A tryptophan in a loop near the C terminus marks one edge of an otherwise largely helical, arginine-rich site on an aminoglycoside phosphotransferase from Actinomycetes. This enzyme was the target for an 85-residue minibinder. All structures and binding effects here were computed and would need testing by experiment.

Target sequence: MYGVDASEQPQRMPHGYCNDTVHHDDAVIKRFTGPDAAARASTEVRALRAAFPTVPVPQVKAASDAEITCEFVPGVHGQDLIGPDTAARLLAECGRVLATIHAVPVAAVQAEPHPAGVLIHGDFGPQNMLFDKETLTVAAVLDWEWAHIGQPLEDLAWCEWIVRSHHADCVDALPHLYHGYGAPMPPWPRRQAAMLGKCRAMRQFGARRQDGSATVWQRRTAITQAWRE

Starting binder: NKFKQPKIVVELNYKLDNGVSVTVLILESGGVKVDAFADEGVDVDADEFADEVAEAVEEFVEENEVDEDNEDEVKEILEEIIEAV

The two are predicted to dock like this:
Amino acid sequence: MYGVDASEQPQRMPHGYCNDTVHHDDAVIKRFTGPDAAARASTEVRALRAAFPTVPVPQVKAASDAEITCEFVPGVHGQDLIGPDTAARLLAECGRVLATIHAVPVAAVQAEPHPAGVLIHGDFGPQNMLFDKETLTVAAVLDWEWAHIGQPLEDLAWCEWIVRSHHADCVDALPHLYHGYGAPMPPWPRRQAAMLGKCRAMRQFGARRQDGSATVWQRRTAITQAWRE
Amino acid sequence: NKFKQPKIVVELNYKLDNGVSVTVLILESGGVKVDAFADEGVDVDADEFADEVAEAVEEFVEENEVDEDNEDEVKEILEEIIEAV
Repeated sequence: MYGVDASEQPQRMPHGYCNDTVHHDDAVIKRFTGPDAAARASTEVRALRAAFPTVPVPQVKAASDAEITCEFVPGVHGQDLIGPDTAARLLAECGRVLATIHAVPVAAVQAEPHPAGVLIHGDFGPQNMLFDKETLTVAAVLDWEWAHIGQPLEDLAWCEWIVRSHHADCVDALPHLYHGYGAPMPPWPRRQAAMLGKCRAMRQFGARRQDGSATVWQRRTAITQAWRE
Repeated sequence: NKFKQPKIVVELNYKLDNGVSVTVLILESGGVKVDAFADEGVDVDADEFADEVAEAVEEFVEENEVDEDNEDEVKEILEEIIEAV
């Protein structure tokens, strides 16, 4: 819920989010709060710089311990565009861009040449993407604070979790995400396990915040356990 | 089909005095899902606790009728089960 936020009002889940974003002129200032704020800001800057310009991301203008100033990118958040009539195209475009993210050389992100895996966004989904409303193409991928080296399914399954949780009428379009990405959809147990892994990580982070967000993610974990394909 | 997700008939969100929080879901099918976490500094294996709660609640559901009509009574019993684990 960042980038084109013209109000300073928090997005859908204010207790689950640690960061403040302010739009001023042609720039966006993002201030990180909560556990490991400086480390999360450093992670986001490194990911943005490694992804730019091959992946559509805002250009970093300035960075400090827990604050990033980025290019303002116009567009509409994918969460506001996705629906039964747009989901196939939008998810295919998400998949296409995710393939580009996972193709970023690991050496651009970190110095050690041996990690198995690819650059993971870590919170991938329509809610963290700005789109050109007319073409339904991605203008920017936002919110890289959870970036790390890992397995592609982490991002694919999380995008699926976002759709199942917040856009349930679009679930039938999920195969278009995998088609756009260029990989077959793994069996449900693997996708569900990946979703649960992220839910539990967010619960652990929320426990460190001590603001009630751990309880939100605990409930989400239980609900995700109950899902069927 | 988005309409095939299991229906939840009981949801309990409960926090024990020892700093452990737990969510218990009972599904219309009788299925039980539990998640738990411990506050920072609390020496409890929350995953193991959740498994033990799930087993006890599953036993209760096997022996008792559970639906939306008795949710409040069930929640009180679930709290007792959780405290006994």

The binder laid three strands and an N-terminal loop against the site. Each step mutated the incumbent, the best design up to that point.

## Step 1: L27Q

Binder L27, on strand 2, rested against target A226. With L27Q, predicted association was strongly disfavored relative to the incumbent. No reliable pose emerged, perhaps because a polar amide made a poor partner for alanine's methyl group.

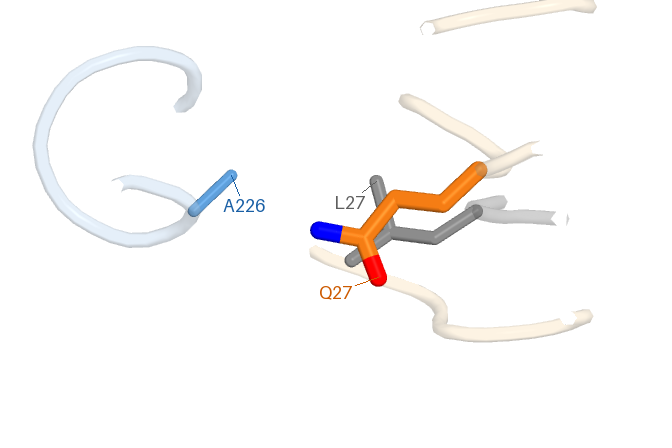
L27Q beside target A226, with the old side chain gray, the new one orange and target residues blue. Dashes in these pictures mark polar contacts in a single prediction; some don't hold up in repeat predictions, and the text doesn't count them.

## Step 2: S21R, D35S and A36R

On strand 3, binder D35 formed a salt bridge with target R203 and lay against Q218, T221 and A222. Binder S21 grazed target Q218, and A36 grazed R203 and Q218. The triple mutant showed a large loss in predicted binding and had no dependable pose. Removing an acid and adding arginines near a basic surface may have caused repulsion.

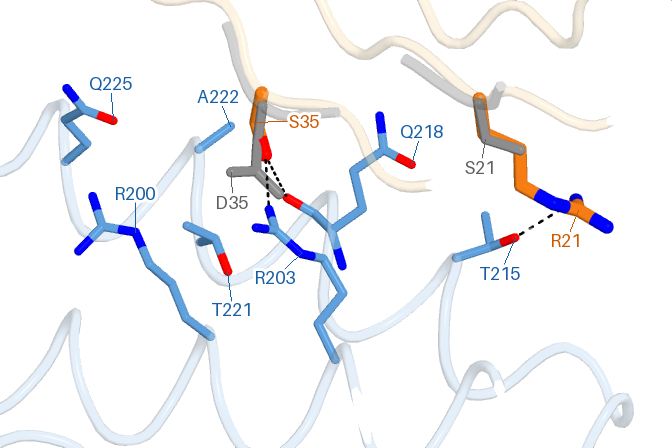
D35S and S21R near target R203, T215 and Q218.

## Step 3: P6V

Binder P6, in the N-terminal loop, touched target R228. P6V seemed not to matter for predicted binding, and the incumbent stayed. The pose changed, however: V6 met target A27 and I29, pairing backbones with A27. The tie therefore said little about valine at the original site.

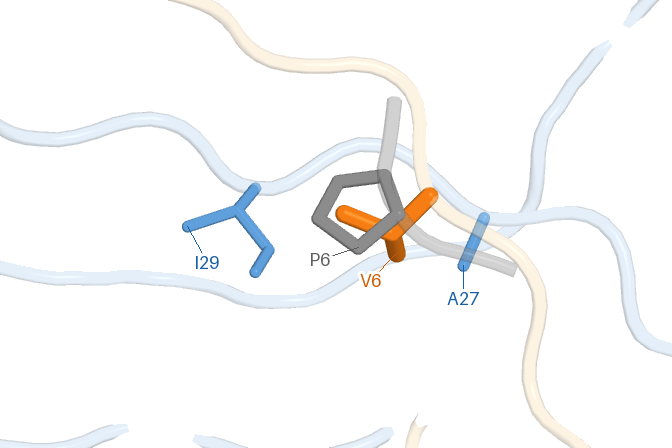
P6V near target A27 and I29, with the old binder laid onto the new pose.

## Step 4: A36L

Binder A36 only brushed target R203 and Q218. Taken on its own, A36L appeared to disfavor predicted binding strongly, leaving no credible pose. Such slight contacts did not explain the result, though leucine may have crowded the binder's own fold.

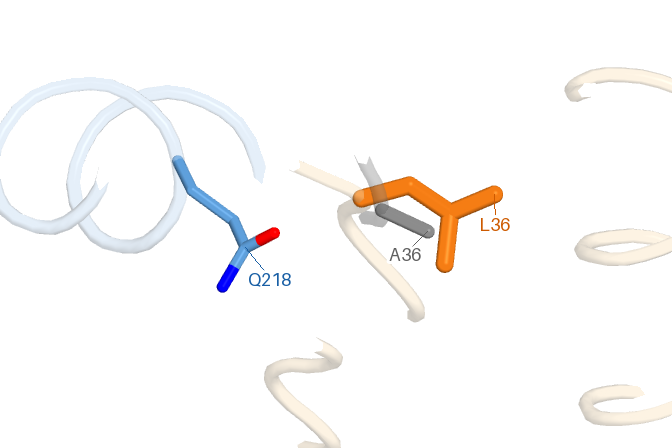
A36L near target Q218, overlaid on the earlier pose.

## Step 5: S21N

Binder S21, on strand 2, lay at the fringe of target Q218. Modelling S21N suggested far better binding, and it became the incumbent.

The backbone of N21 hydrogen-bonded to target Q218. Binder F3 gained packing on target W227, while Q5 exchanged its packing there for hydrogen bonds to W227 and the R164 backbone. Binder T23 lost its hydrogen bond to Q218 and its contact with A222. The benefit probably came from this wider resettling.

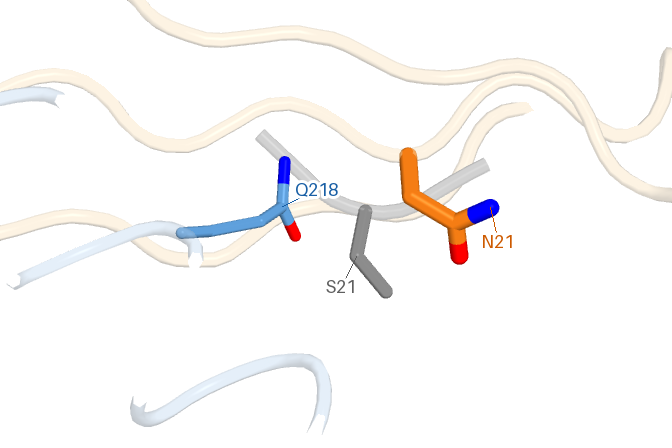
S21N beside target Q218.

## Step 6: K2I, F3Y and D47W

In the binder's loop, K2 paired with target D172 and F3 nestled against R164, A168, V171 and W227. Binder D47, on helix 1, had no lasting contact. The predicted effect of these mutations was severely detrimental, with no trustworthy pose. A lost charge pair or a hydroxyl in a largely nonpolar patch could have contributed, but neither was isolated.

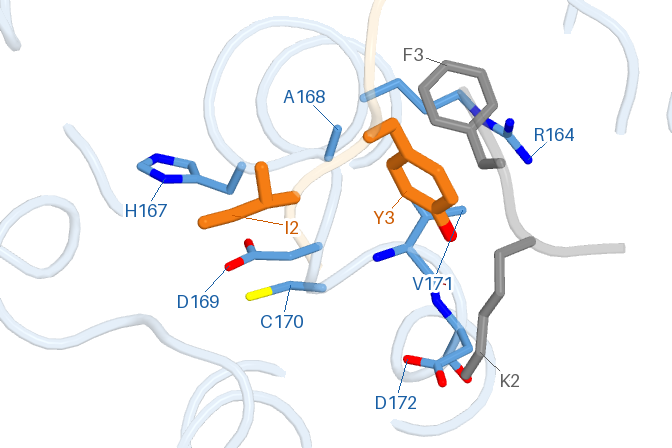
F3Y and K2I near target R164, A168, V171 and D172, overlaid on the earlier pose.

## Step 7: K2M, F3L and D35Y

Binder K2 and D35 formed salt bridges with target D172 and R203, respectively, and F3 leaned on W227. For this variant, computed association was heavily disfavored, and no clear pose was found. It lacked both charges and the ring at position 3, any of which might have mattered.

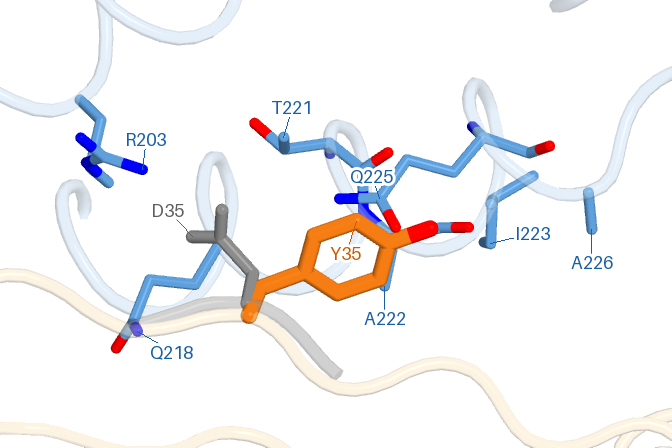
D35Y near target R203, Q218 and T221, overlaid on the earlier pose.

## Step 8: P6S

Binder P6 now sat against target I223, A226 and W227. P6S gave a large loss in predicted binding. The binder moved, and S6 paired backbones with target A27. Since valine had also shifted the pose, proline's rigid ring may have held the loop in shape for the original site.

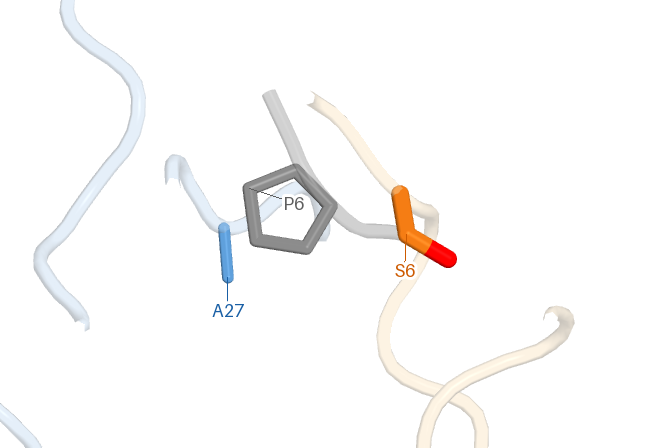
P6S beside target A27, with the old binder laid onto the new pose.

## Step 9: I8S, L25A and D35S

Binder I8 covered target I223, L25 covered A222 and I223, and D35 paired with R203. These mutations seemed to hurt predicted binding badly, and no convincing pose remained. The smaller side chains presumably gave up hydrophobic packing and charge pairing together.

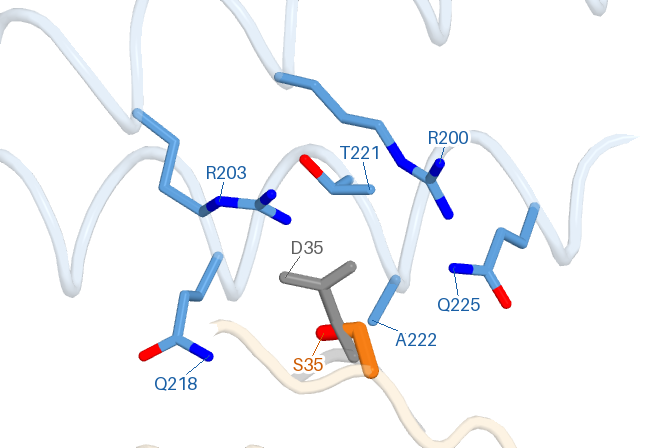
D35S near target R203, Q218 and T221, overlaid on the earlier pose.

## Step 10: K33Q, D35N and A36G

Along strand 3, binder K33 stretched over target A222, Q225 and A226, D35 paired with R203, and A36 grazed R203 and Q218. Together, the mutations appeared to disfavor modelled binding strongly.

Q33 no longer reached target A226. N35 kept its contacts with Q218 and T221 but lost the salt bridge, and binder D47 paired with R203 instead. Binder N21 lost its hydrogen bond to Q218, and L25 left I223. The substitute bridge apparently could not offset these losses or glycine's added flexibility.

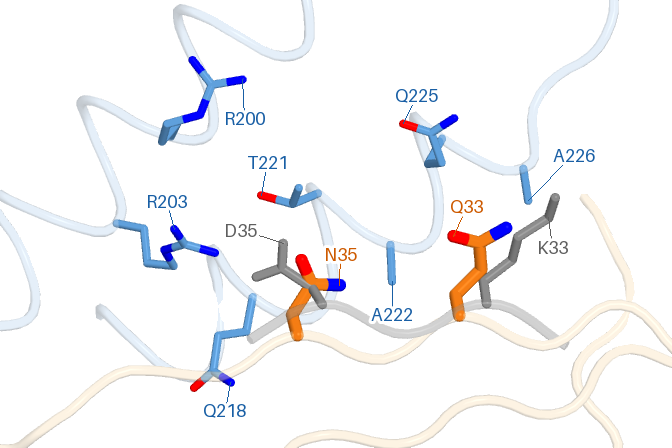
D35N and K33Q near target R203, Q218, Q225 and A226.

## Step 11: K2H, I8F and D35M

Binder K2 paired with target D172, I8 touched I223, and D35 paired with R203. Modelling the variant suggested far poorer binding, without a settled pose. Lost charges or the bulkier ring could each have been responsible.

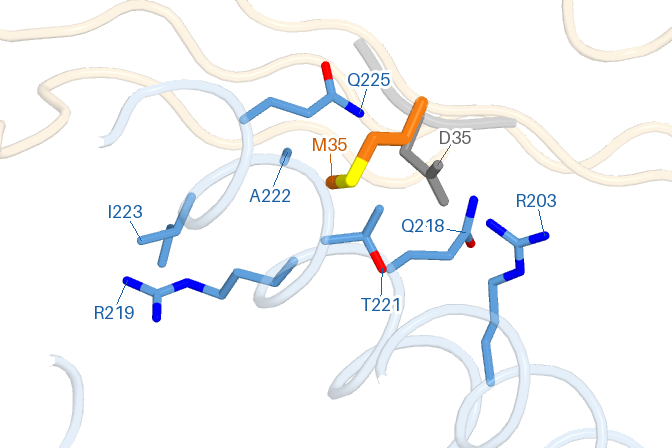
D35M near target R203, Q218 and T221, overlaid on the earlier pose.

## Step 12: I8D

The loop residue I8 of the binder lay against target I223. The computed effect of I8D was sharply detrimental, and no reliable pose emerged. Pressing a carboxylate against isoleucine would be costly, which suggested a need for nonpolar packing here.

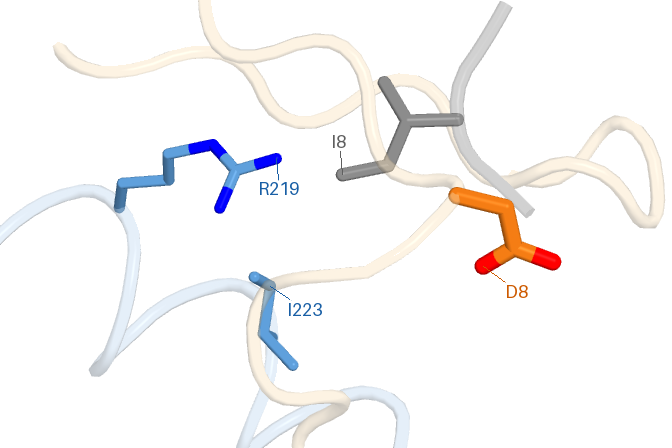
I8D near target R219 and I223, overlaid on the earlier pose.

## Step 13: G31D

Binder G31, on strand 3, made no persistent contact with the target. With G31D, predicted association was favored, and this variant became the incumbent. D31 only brushed target R228, so attraction between their opposite charges was a plausible but tentative explanation.

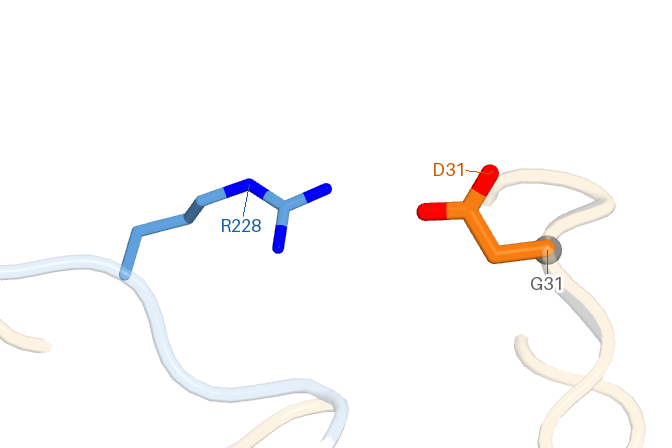
G31D near target R228.

## Step 14: F37Y

Binder F37, on strand 3, lay against target R203, A207, A214 and Q218. F37Y gave parity in predicted binding, and the incumbent stayed. Tyrosine kept the same partners, suggesting that the ring did the work. Elsewhere, binder T23 regained its hydrogen bond to target Q218, and P6 left A226.

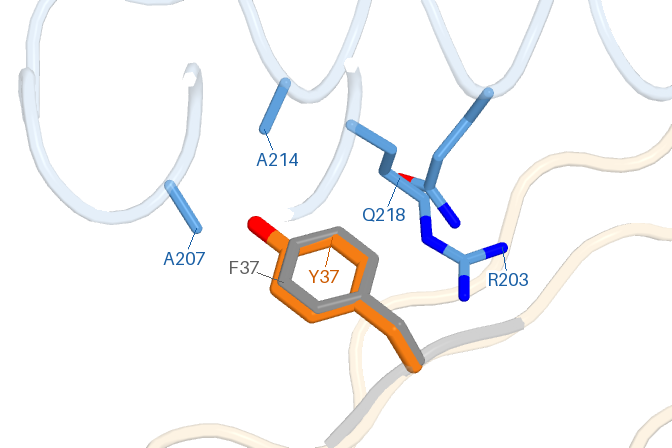
F37Y among target R203, A207, A214 and Q218.

## Step 15: D35E

Binder D35 paired with target R203, packed against T221 and Q218, and bonded to Q218 through its backbone. D35E seemed to hurt predicted binding greatly.

E35 bridged to target R200 as well as R203 and touched A222, but lost the backbone bond to Q218, which now bonded to binder T23 and F37. The added contacts did not explain the loss. Possibly the longer side chain strained the fit, making aspartate's length as important as its charge.

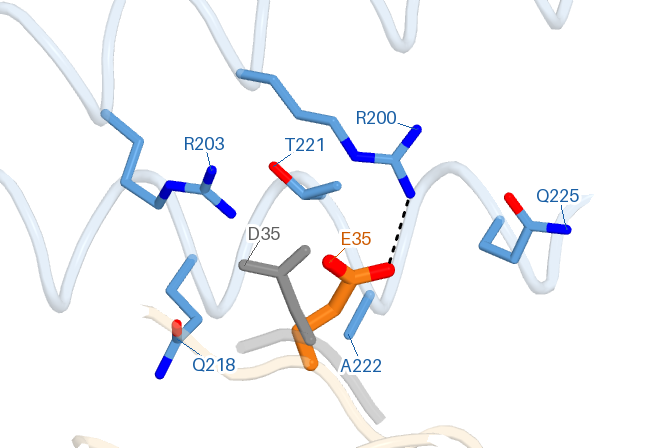
D35E near target R200, R203 and Q218.

## Step 16: V10S, L27F and F37Y

Binder V10, on strand 1, had no regular target contact, L27 now only skimmed target A226, and F37 lay against R203, A207, A214 and Q218. Together, these mutations appeared to favor predicted binding, and all passed into the new incumbent.

F27 packed against target A226, Y37 kept the old partners, and S10 stayed clear of the target. Binder P6 lost contact with I223 and A226. Because F37Y alone had been neutral, fuller coverage of A226 was an attractive explanation, although L27F was never separated from V10S.

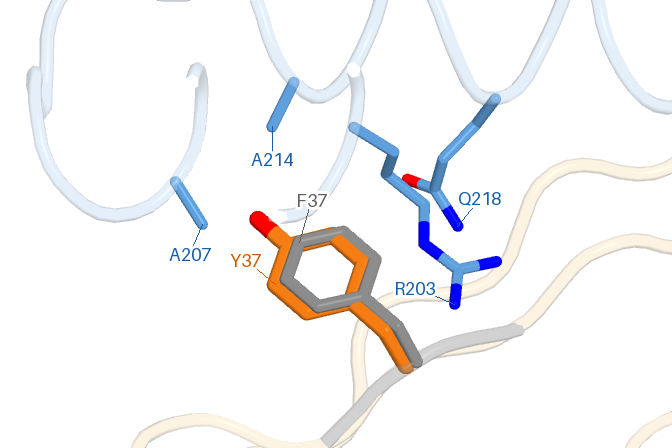
F37Y beside target R203, A207, A214 and Q218.

## Step 17: P6S, E11I and K33F

Binder P6 touched target W227, E11 on strand 1 formed a salt bridge with R219, and K33 lay across A222, Q225 and A226. Modelling these mutations suggested much poorer binding, with no dependable pose. P6S had been damaging alone in an earlier incumbent, so the other mutations could not be judged.

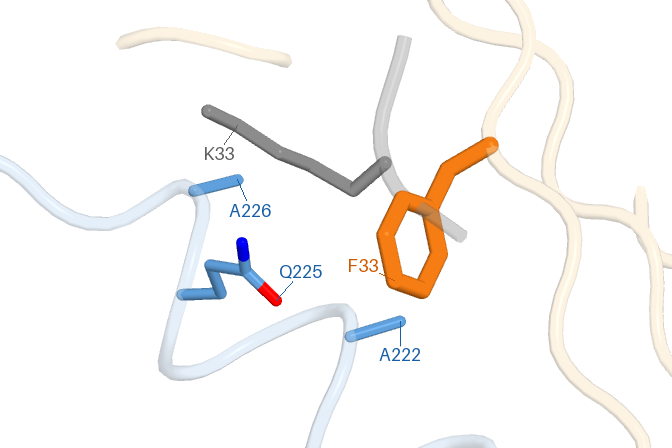
K33F near target A222, Q225 and A226, overlaid for comparison of the side chains.

## The final design

The best design came from step 16 and carried V10S, S21N, L27F, G31D and F37Y. It had a confidently modelled interface and was predicted to bind far better than the starting design.

Final binder: NKFKQPKIVSELNYKLDNGVNVTVLIFESGDVKVDAYADEGVDVDADEFADEVAEAVEEFVEENEVDEDNEDEVKEILEEIIEAV

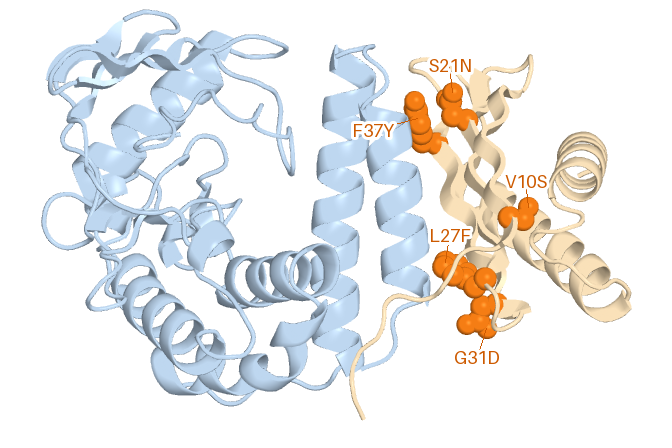
The final complex, with the target pale blue, the binder pale orange and side chains that differ from the start as orange spheres.

## What the target wanted

The predictions favored nonpolar binder side chains over target A222, I223 and A226, supplied by I8, L25 and F27. Either phenylalanine or tyrosine served at binder position 37, beside target A207 and A214. Binder F3, Q5 and P6 gathered around target W227, with proline apparently preserving the pose.

Acidic binder residues faced the target's arginines in the final model: E11 paired with R219, D31 with R228, and D35 with R203. Asparagine was preferred to serine at binder position 21, whose backbone bonded to target Q218.

The predictions argued against aspartate at binder position 8, glutamine at 27, leucine at 36 and serine at 6. Every variant that replaced D35 fared far worse, although only glutamate was tried alone, so the favored choice there remained a short acidic side chain.